The binder covers a largely hydrophobic face of an Actinomycetes ATPase, or possibly one domain of it. Strands rich in valine and leucine lie beside a helix bearing small glycine and alanine residues, and the two ends of the chain border the patch.

Target sequence: MGTVAAIGTRTGVCGLALAGVDVLVAEDPDAVRRAWRTLPATVALVLLTPEAAEALGDAVTAPATDRPLTVVLPS

Starting binder, a 117-residue nanobody: QLQLVESGGGLVQAGGSLRLSCTASGSIIFMGWFRQGPGKEREFVASIIDSGGKTYYVDSVKGRFTISRDNAKNTLYLQMNSLKSEDTAVYYCAAIVYSGRSYHMHWGKGTRVTVSS

A model of the two together, with the target as the first chain:
Amino acid sequence: MGTVAAIGTRTGVCGLALAGVDVLVAEDPDAVRRAWRTLPATVALVLLTPEAAEALGDAVTAPATDRPLTVVLPS
Amino acid sequence: QLQLVESGGGLVQAGGSLRLSCTASGSIIFMGWFRQGPGKEREFVASIIDSGGKTYYVDSVKGRFTISRDNAKNTLYLQMNSLKSEDTAVYYCAAIVYSGRSYHMHWGKGTRVTVSS
Repeated sequence: MGTVAAIGTRTGVCGLALAGVDVLVAEDPDAVRRAWRTLPATVALVLLTPEAAEALGDAVTAPATDRPLTVVLPS
Repeated sequence: QLQLVESGGGLVQAGGSLRLSCTASGSIIFMGWFRQGPGKEREFVASIIDSGGKTYYVDSVKGRFTISRDNAKNTLYLQMNSLKSEDTAVYYCAAIVYSGRSYHMHWGKGTRVTVSS
């Protein structure tokens, strides 16, 4: 998939890898922020677990033309 | 076992409209449409999150495409208006379920949309 990534805990996001999503495992807020900074430029859509979205905050997850679209997955 | 079945693709003139459908079995927390144009990678088009009904669209389709879901039929729709030649693609339905504290994504087989000028 290359254009779709997911950030969250290993348990939360491991199943997405089977569907071809580029999974970035992050178990705490600092790891989430590091994963966000390391996203490849080819990524257009980021799926975020609720915890990952909380760690990044509204300023990062709000729509903007200079970053990929984010979707927060409910639980 | 989750099954996704798309329909509604076809040939349409520029400026015209099509409605895509995707029927799913089971309980779904996210449904969306992706598309793959000739020589391109698969790209996100639109999504709807089951709880709360929140919708997301890629900028190139905003105002022209409308995603909706009929929960009674467990069917996702994409109403495509004011179609352009650049909308030509195979459109894929995708669904995510949450089970065992993990997210799982499933893809449909795709339905072809061709927009002639």

Numbering runs sequentially along each chain and follows no antibody scheme. At the start, the binder's CDR1 and CDR2 loops lay over the target's Val71 to Pro74, while CDR3 reached both that end of the chain and the helix spanning Thr11 to Ala19. The framework covered the target's N-terminus, Leu45 and Leu69. All structures and outcomes here were computed, with no experimental measurement behind them. Each candidate was compared with the incumbent, the best design up to that point.

## Candidate 1: Arg101Tyr + Tyr103Leu

Arg101Tyr + Tyr103Leu, both in CDR3, greatly weakened predicted binding. The binder's Arg101 had only grazed the target's Thr11 and Gly12. Tyr103, however, had packed against the target's Gly12, Leu16, Thr49, Leu73 and Pro74, making main-chain hydrogen bonds with Gly12 and Leu16 and further bonds to the backbone of Leu73 and Pro74. The candidate could not be placed reliably on the target. Losing the tyrosine seemed the likelier cause, though the pair did not separate the effects.

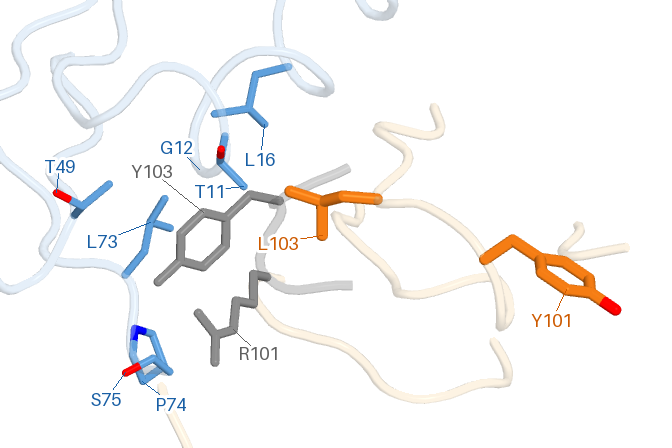
Arg101Tyr + Tyr103Leu laid onto the earlier pose, with old side chains gray, new ones orange, and target residues including Gly12, Leu16 and Leu73 blue. Each close-up shows one of several predicted models, with close polar atoms joined by dashes; the text counts only contacts that most of the models share.

## Candidate 2: Tyr103Ser

With Tyr103Ser alone, the complex was predicted to be far less stable, and no dependable binding mode emerged. Serine keeps a hydroxyl but holds it close to the main chain. It presumably could neither fill the space between the target's Leu16 and Leu73 nor reach the backbone that tyrosine had bonded.

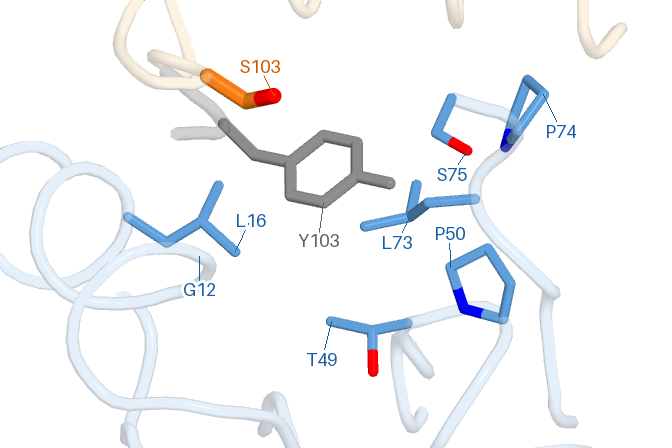
Tyr103Ser laid onto the earlier pose, beside target Leu16, Thr49, Leu73 and Pro74.

## Candidate 3: Ser102Glu

Predicted affinity went down with Ser102Glu. This CDR3 serine had hydrogen-bonded to the backbone of the target's Thr11 and Gly12, whereas glutamate simply rested against Thr11. A short hydroxyl side chain probably suited this close approach to the helix better than a long, charged one.

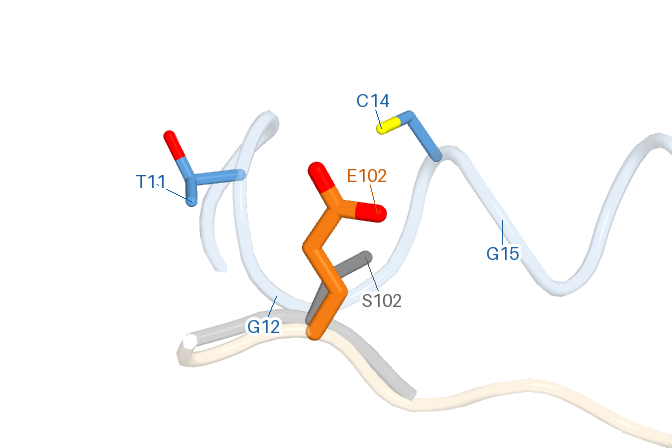
Ser102Glu beside target Thr11, Gly12, Cys14 and Gly15.

## Candidate 4: Ile49Leu + His104Glu

Ile49Leu + His104Glu reduced modelled engagement relative to the incumbent. In CDR2, Ile49 had touched the target's Val71 and Pro74, and leucine kept only Val71. In CDR3, His104 had brushed the target's Gly15 and Leu16, and glutamate brushed only Leu16. Elsewhere, the binder's Arg42 and Ser102 lost hydrogen bonds to Thr3 and Thr11 respectively, and its Phe44 left Leu69. Such scattered losses suggested a shift of the whole binder, which this pair alone could not assign to either mutation.

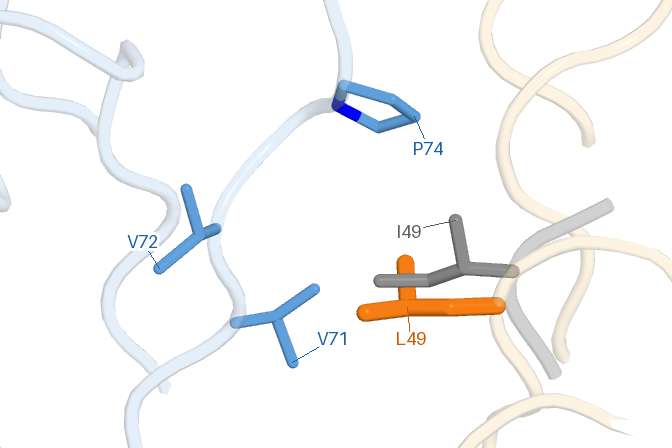
Ile49Leu beside target Val71, Val72 and Pro74.

## Candidate 5: Arg101Phe + Ser102Leu

For Arg101Phe + Ser102Leu, the computed verdict was far worse. Arg101 had made only glancing contact, while leucine removed the hydroxyl with which Ser102 could bond to the target's Thr11 and Gly12. That loss was a plausible cause, but without a trustworthy model of the complex, the new contacts could not be read.

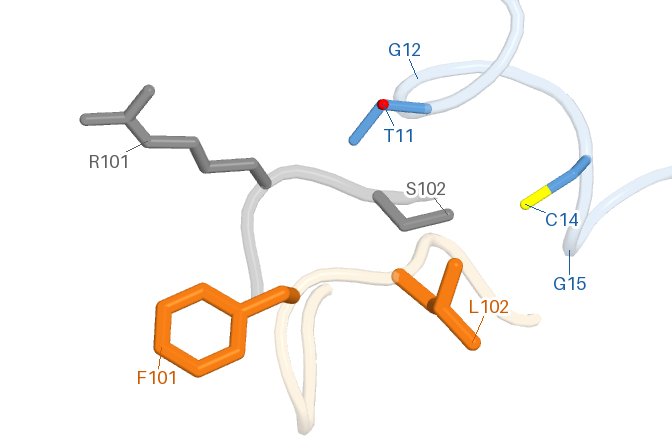
Arg101Phe + Ser102Leu laid onto the earlier pose, near target Thr11 and Gly12.

## Candidate 6: Ile49His + Arg101Gly

The binder carrying Ile49His + Arg101Gly was predicted to underperform the incumbent. Histidine traded isoleucine's contacts with the target's Val71 and Pro74 for packing against Val72 and a hydrogen bond to its backbone. Gly101 stayed as peripheral as the arginine. The binder's Ile96 gained the target's Leu73, while its Tyr98 lost Ser75. The new bond may not have repaid the lost packing, or glycine may have loosened CDR3.

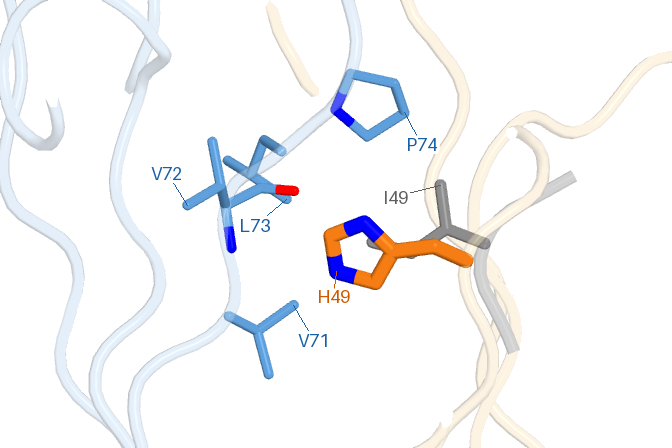
Ile49His beside target Val71, Val72, Leu73 and Pro74.

## Candidate 7: Tyr103Arg

Tyr103Arg sharply weakened predicted binding and left the binder's placement uncertain. Arginine has the length to replace tyrosine, but it would bring a flexible, charged side chain among the target's Leu16, Leu73 and Pro74, probably a poor substitute for a flat ring. The starting design remained the incumbent.

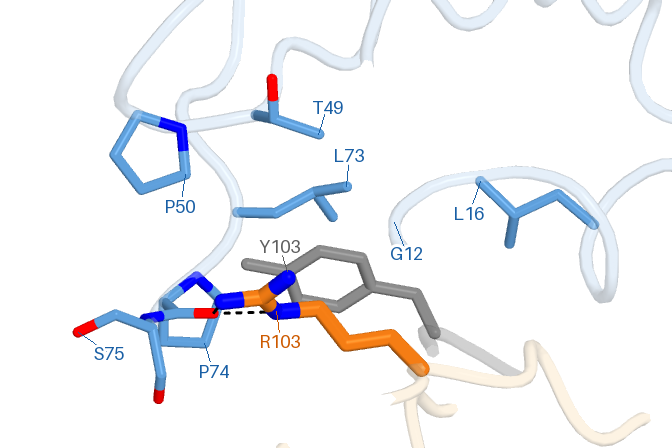
Tyr103Arg beside target Gly12, Leu16, Thr49, Leu73 and Pro74.

## Candidate 8: His104Phe

Once the binder acquired His104Phe, the complex was predicted to be more stable. Where histidine had skimmed the target's Gly15 and Leu16, phenylalanine settled against Gly15. A glycine leaves the helix backbone exposed, and a larger, nonpolar ring probably covered that flat spot better. This candidate became the incumbent.

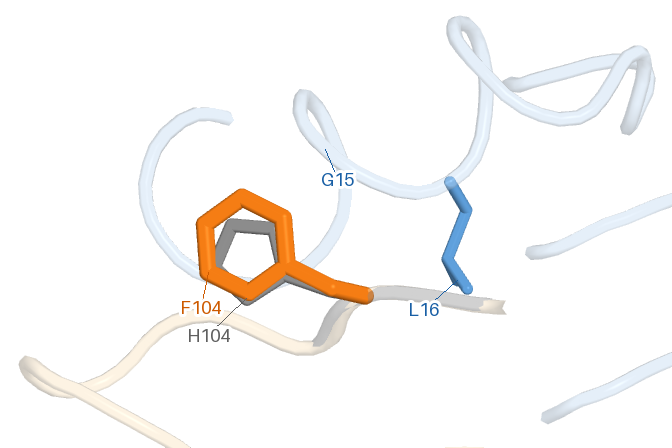
His104Phe beside target Gly15 and Leu16.

## Candidate 9: Phe104Arg + Met105Asp

Expected affinity fell steeply with Phe104Arg + Met105Asp. In the incumbent, Phe104 had covered the target's Gly15, and Met105 had lain against Ala19 and Val21. The candidate yielded no credible bound arrangement. Burying charges on this nonpolar stretch was probably costly, although each mutation's share was unknown.

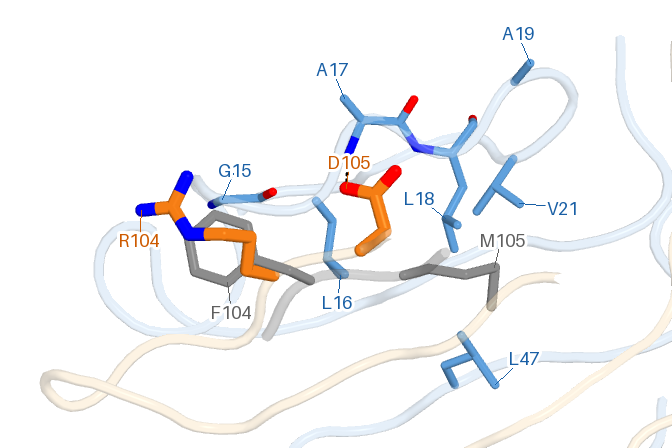
Phe104Arg + Met105Asp beside target Gly15, Leu16, Ala19 and Val21.

## Candidate 10: Tyr103Arg with Phe104 present

Tyr103Arg, now made in the Phe104 incumbent, greatly reduced predicted engagement. Tyrosine had still bridged the target's helix and the Leu73 and Pro74 backbone, and arginine again gave no reliable placement. The neighbouring phenylalanine apparently could not compensate for losing that bridge.

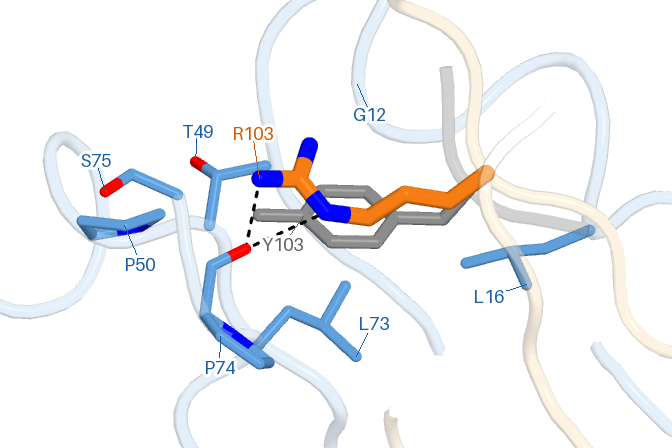
Tyr103Arg with target Gly12, Leu16, Leu73 and Pro74.

## Candidate 11: Ile49Leu

For Ile49Leu alone, the prediction was essentially no difference. Leucine retained the target's Val71 and gave up Pro74, suggesting that the latter contact mattered little here. This cast suspicion on His104Glu in candidate 4, though the backgrounds differed. The incumbent kept Ile49.

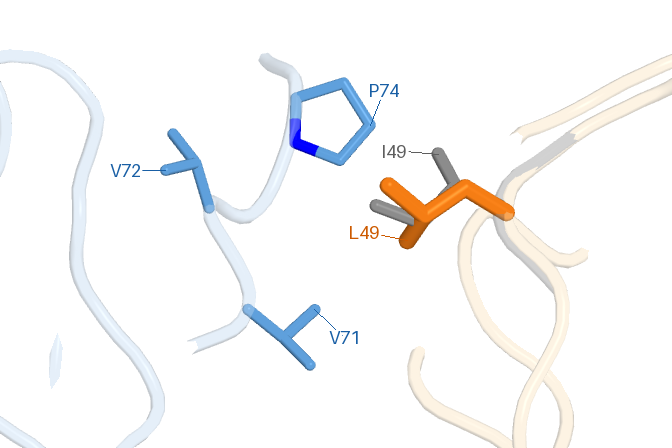
Ile49Leu with target Val71, Val72 and Pro74.

## Candidate 12: Ile49Leu + Ser102Leu

With Ile49Leu + Ser102Leu, the modelled binder fell far short of the incumbent. Leu49 now only grazed the target's Val71, Val72 and Pro74, and Leu102 leaned on Thr11 without the serine's hydrogen bond to its backbone. Since Ile49Leu alone had been about neutral, the damage pointed to Ser102Leu, by itself or in combination.

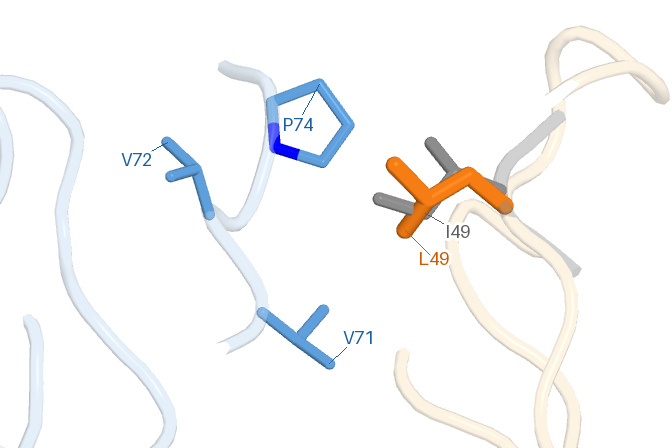
Ile49Leu near target Val71, Val72 and Pro74.

## Candidate 13: Tyr103Trp

Tyr103Trp severely weakened computed binding. Tryptophan made main-chain hydrogen bonds with the target's Gly12 and Leu16 and preserved most of the packing, but lost Thr49 and the bonds to the Leu73 and Pro74 backbone. The binder's Ile49, Tyr56 and Tyr98 also came away from Pro74, Val71 and Ser75 respectively. Aromatic character was apparently insufficient: the site seemed to need tyrosine's size and terminal hydroxyl.

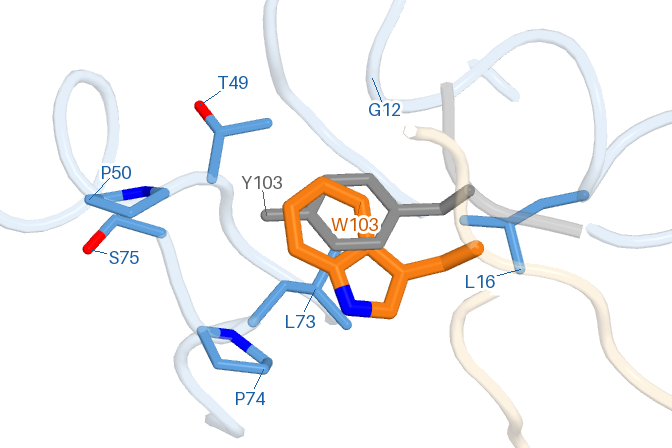
Tyr103Trp beside target Gly12, Leu16, Thr49, Leu73 and Pro74.

## Candidate 14: Phe30Trp

Given Phe30Trp in CDR1, the complex was expected to be more stable. The incumbent's phenylalanine had rested on the target's Val71, and tryptophan lay against Leu73 instead. Meanwhile the binder's Phe34 lost Leu45, and its Ile49 lost Val71 and Pro74. The broader ring may have covered Leu73 well, but the contacts alone did not explain the gain. Trp30 was carried forward with Phe104.

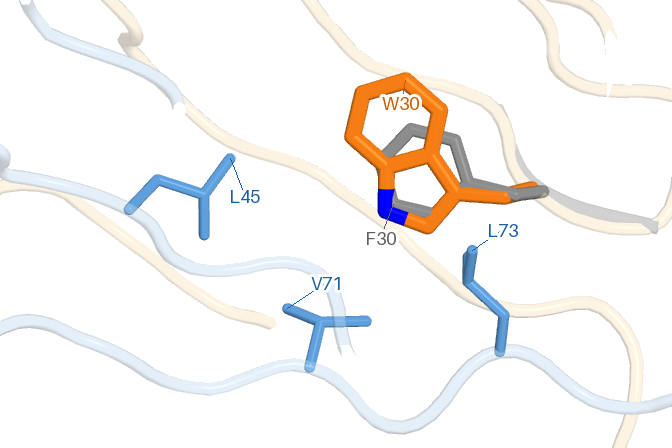
Phe30Trp beside target Leu45, Val71 and Leu73.

## Candidate 15: Ile29Leu + Ser102Gln

Predicted affinity dropped a long way with Ile29Leu + Ser102Gln. Locally, little changed: Leu29 in CDR1 still met the target's Pro74, and Gln102 kept the bond to the Thr11 backbone while adding packing there. The binder's Ile49 and Ile96 even gained Pro74 and Leu73 respectively. Its Tyr103, however, lost the hydrogen bond to Leu73 and the packing against Pro74. Either mutation might have nudged that tyrosine out of position.

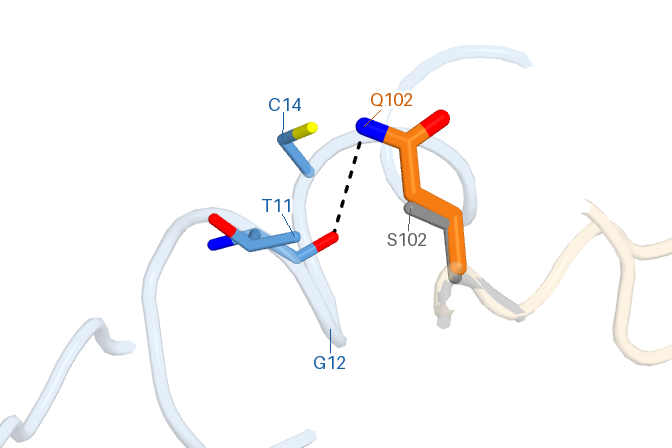
Ser102Gln beside target Thr11, Gly12 and Cys14.

## Candidate 16: Ile28Thr + Asp50Thr

Ile28Thr + Asp50Thr improved predicted engagement over the incumbent, and both were kept. Neither position, in CDR1 and CDR2 respectively, made lasting contact with the target before or after. Yet the binder's Ile49 regained the target's Pro74, and its Ile96 picked up Leu73. An indirect effect on loop shape or charge was possible, but neither mutation could be credited alone.

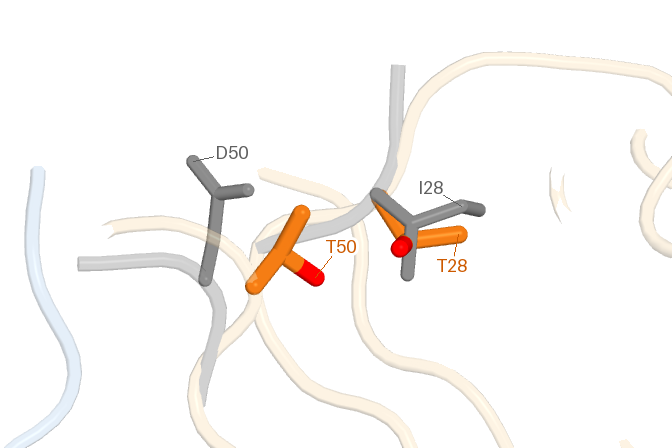
Ile28Thr + Asp50Thr, with no target residue close enough to be drawn.

## The resulting design and the target's preferences

The best design was candidate 16, which carried Ile28Thr + Phe30Trp + Asp50Thr + His104Phe. It was predicted to bind far better than the start, with a confidently modelled interface.

Final sequence: QLQLVESGGGLVQAGGSLRLSCTASGSTIWMGWFRQGPGKEREFVASIITSGGKTYYVDSVKGRFTISRDNAKNTLYLQMNSLKSEDTAVYYCAAIVYSGRSYFMHWGKGTRVTVSS

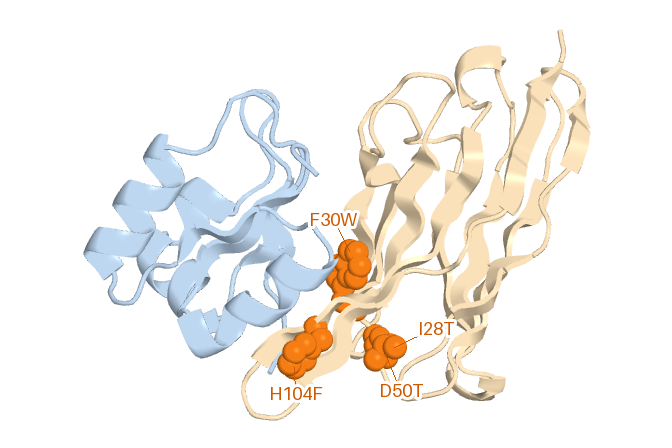
The whole final complex, with the target pale blue, the binder pale orange, and side chains that differ from the start as orange spheres.

The predictions favored a binder anchored by CDR3. Position 103 called for tyrosine, with its ring between the target's helix and C-terminal segment and its hydroxyl within reach of the Leu73 and Pro74 backbone. On either side, they favored a small serine at 102 bonding to the target's Thr11, and phenylalanine at 104 over Gly15. Nonpolar Met105 covered the target's Ala19 and Val21.

Around that core, tryptophan was preferred at 30, against the target's Leu73, and position 49 accepted isoleucine or leucine. Threonines at 28 and 50 helped as a pair without steady contact. The binder's Phe34, Arg42, Phe44, Tyr56, Ile96, Tyr98 and Trp107 also met the target but were never varied.

The predictions argued against replacing Tyr103, even with tryptophan, and against longer side chains at 102. Charges at 104 and 105 also looked best avoided, although they were tried only in paired mutations.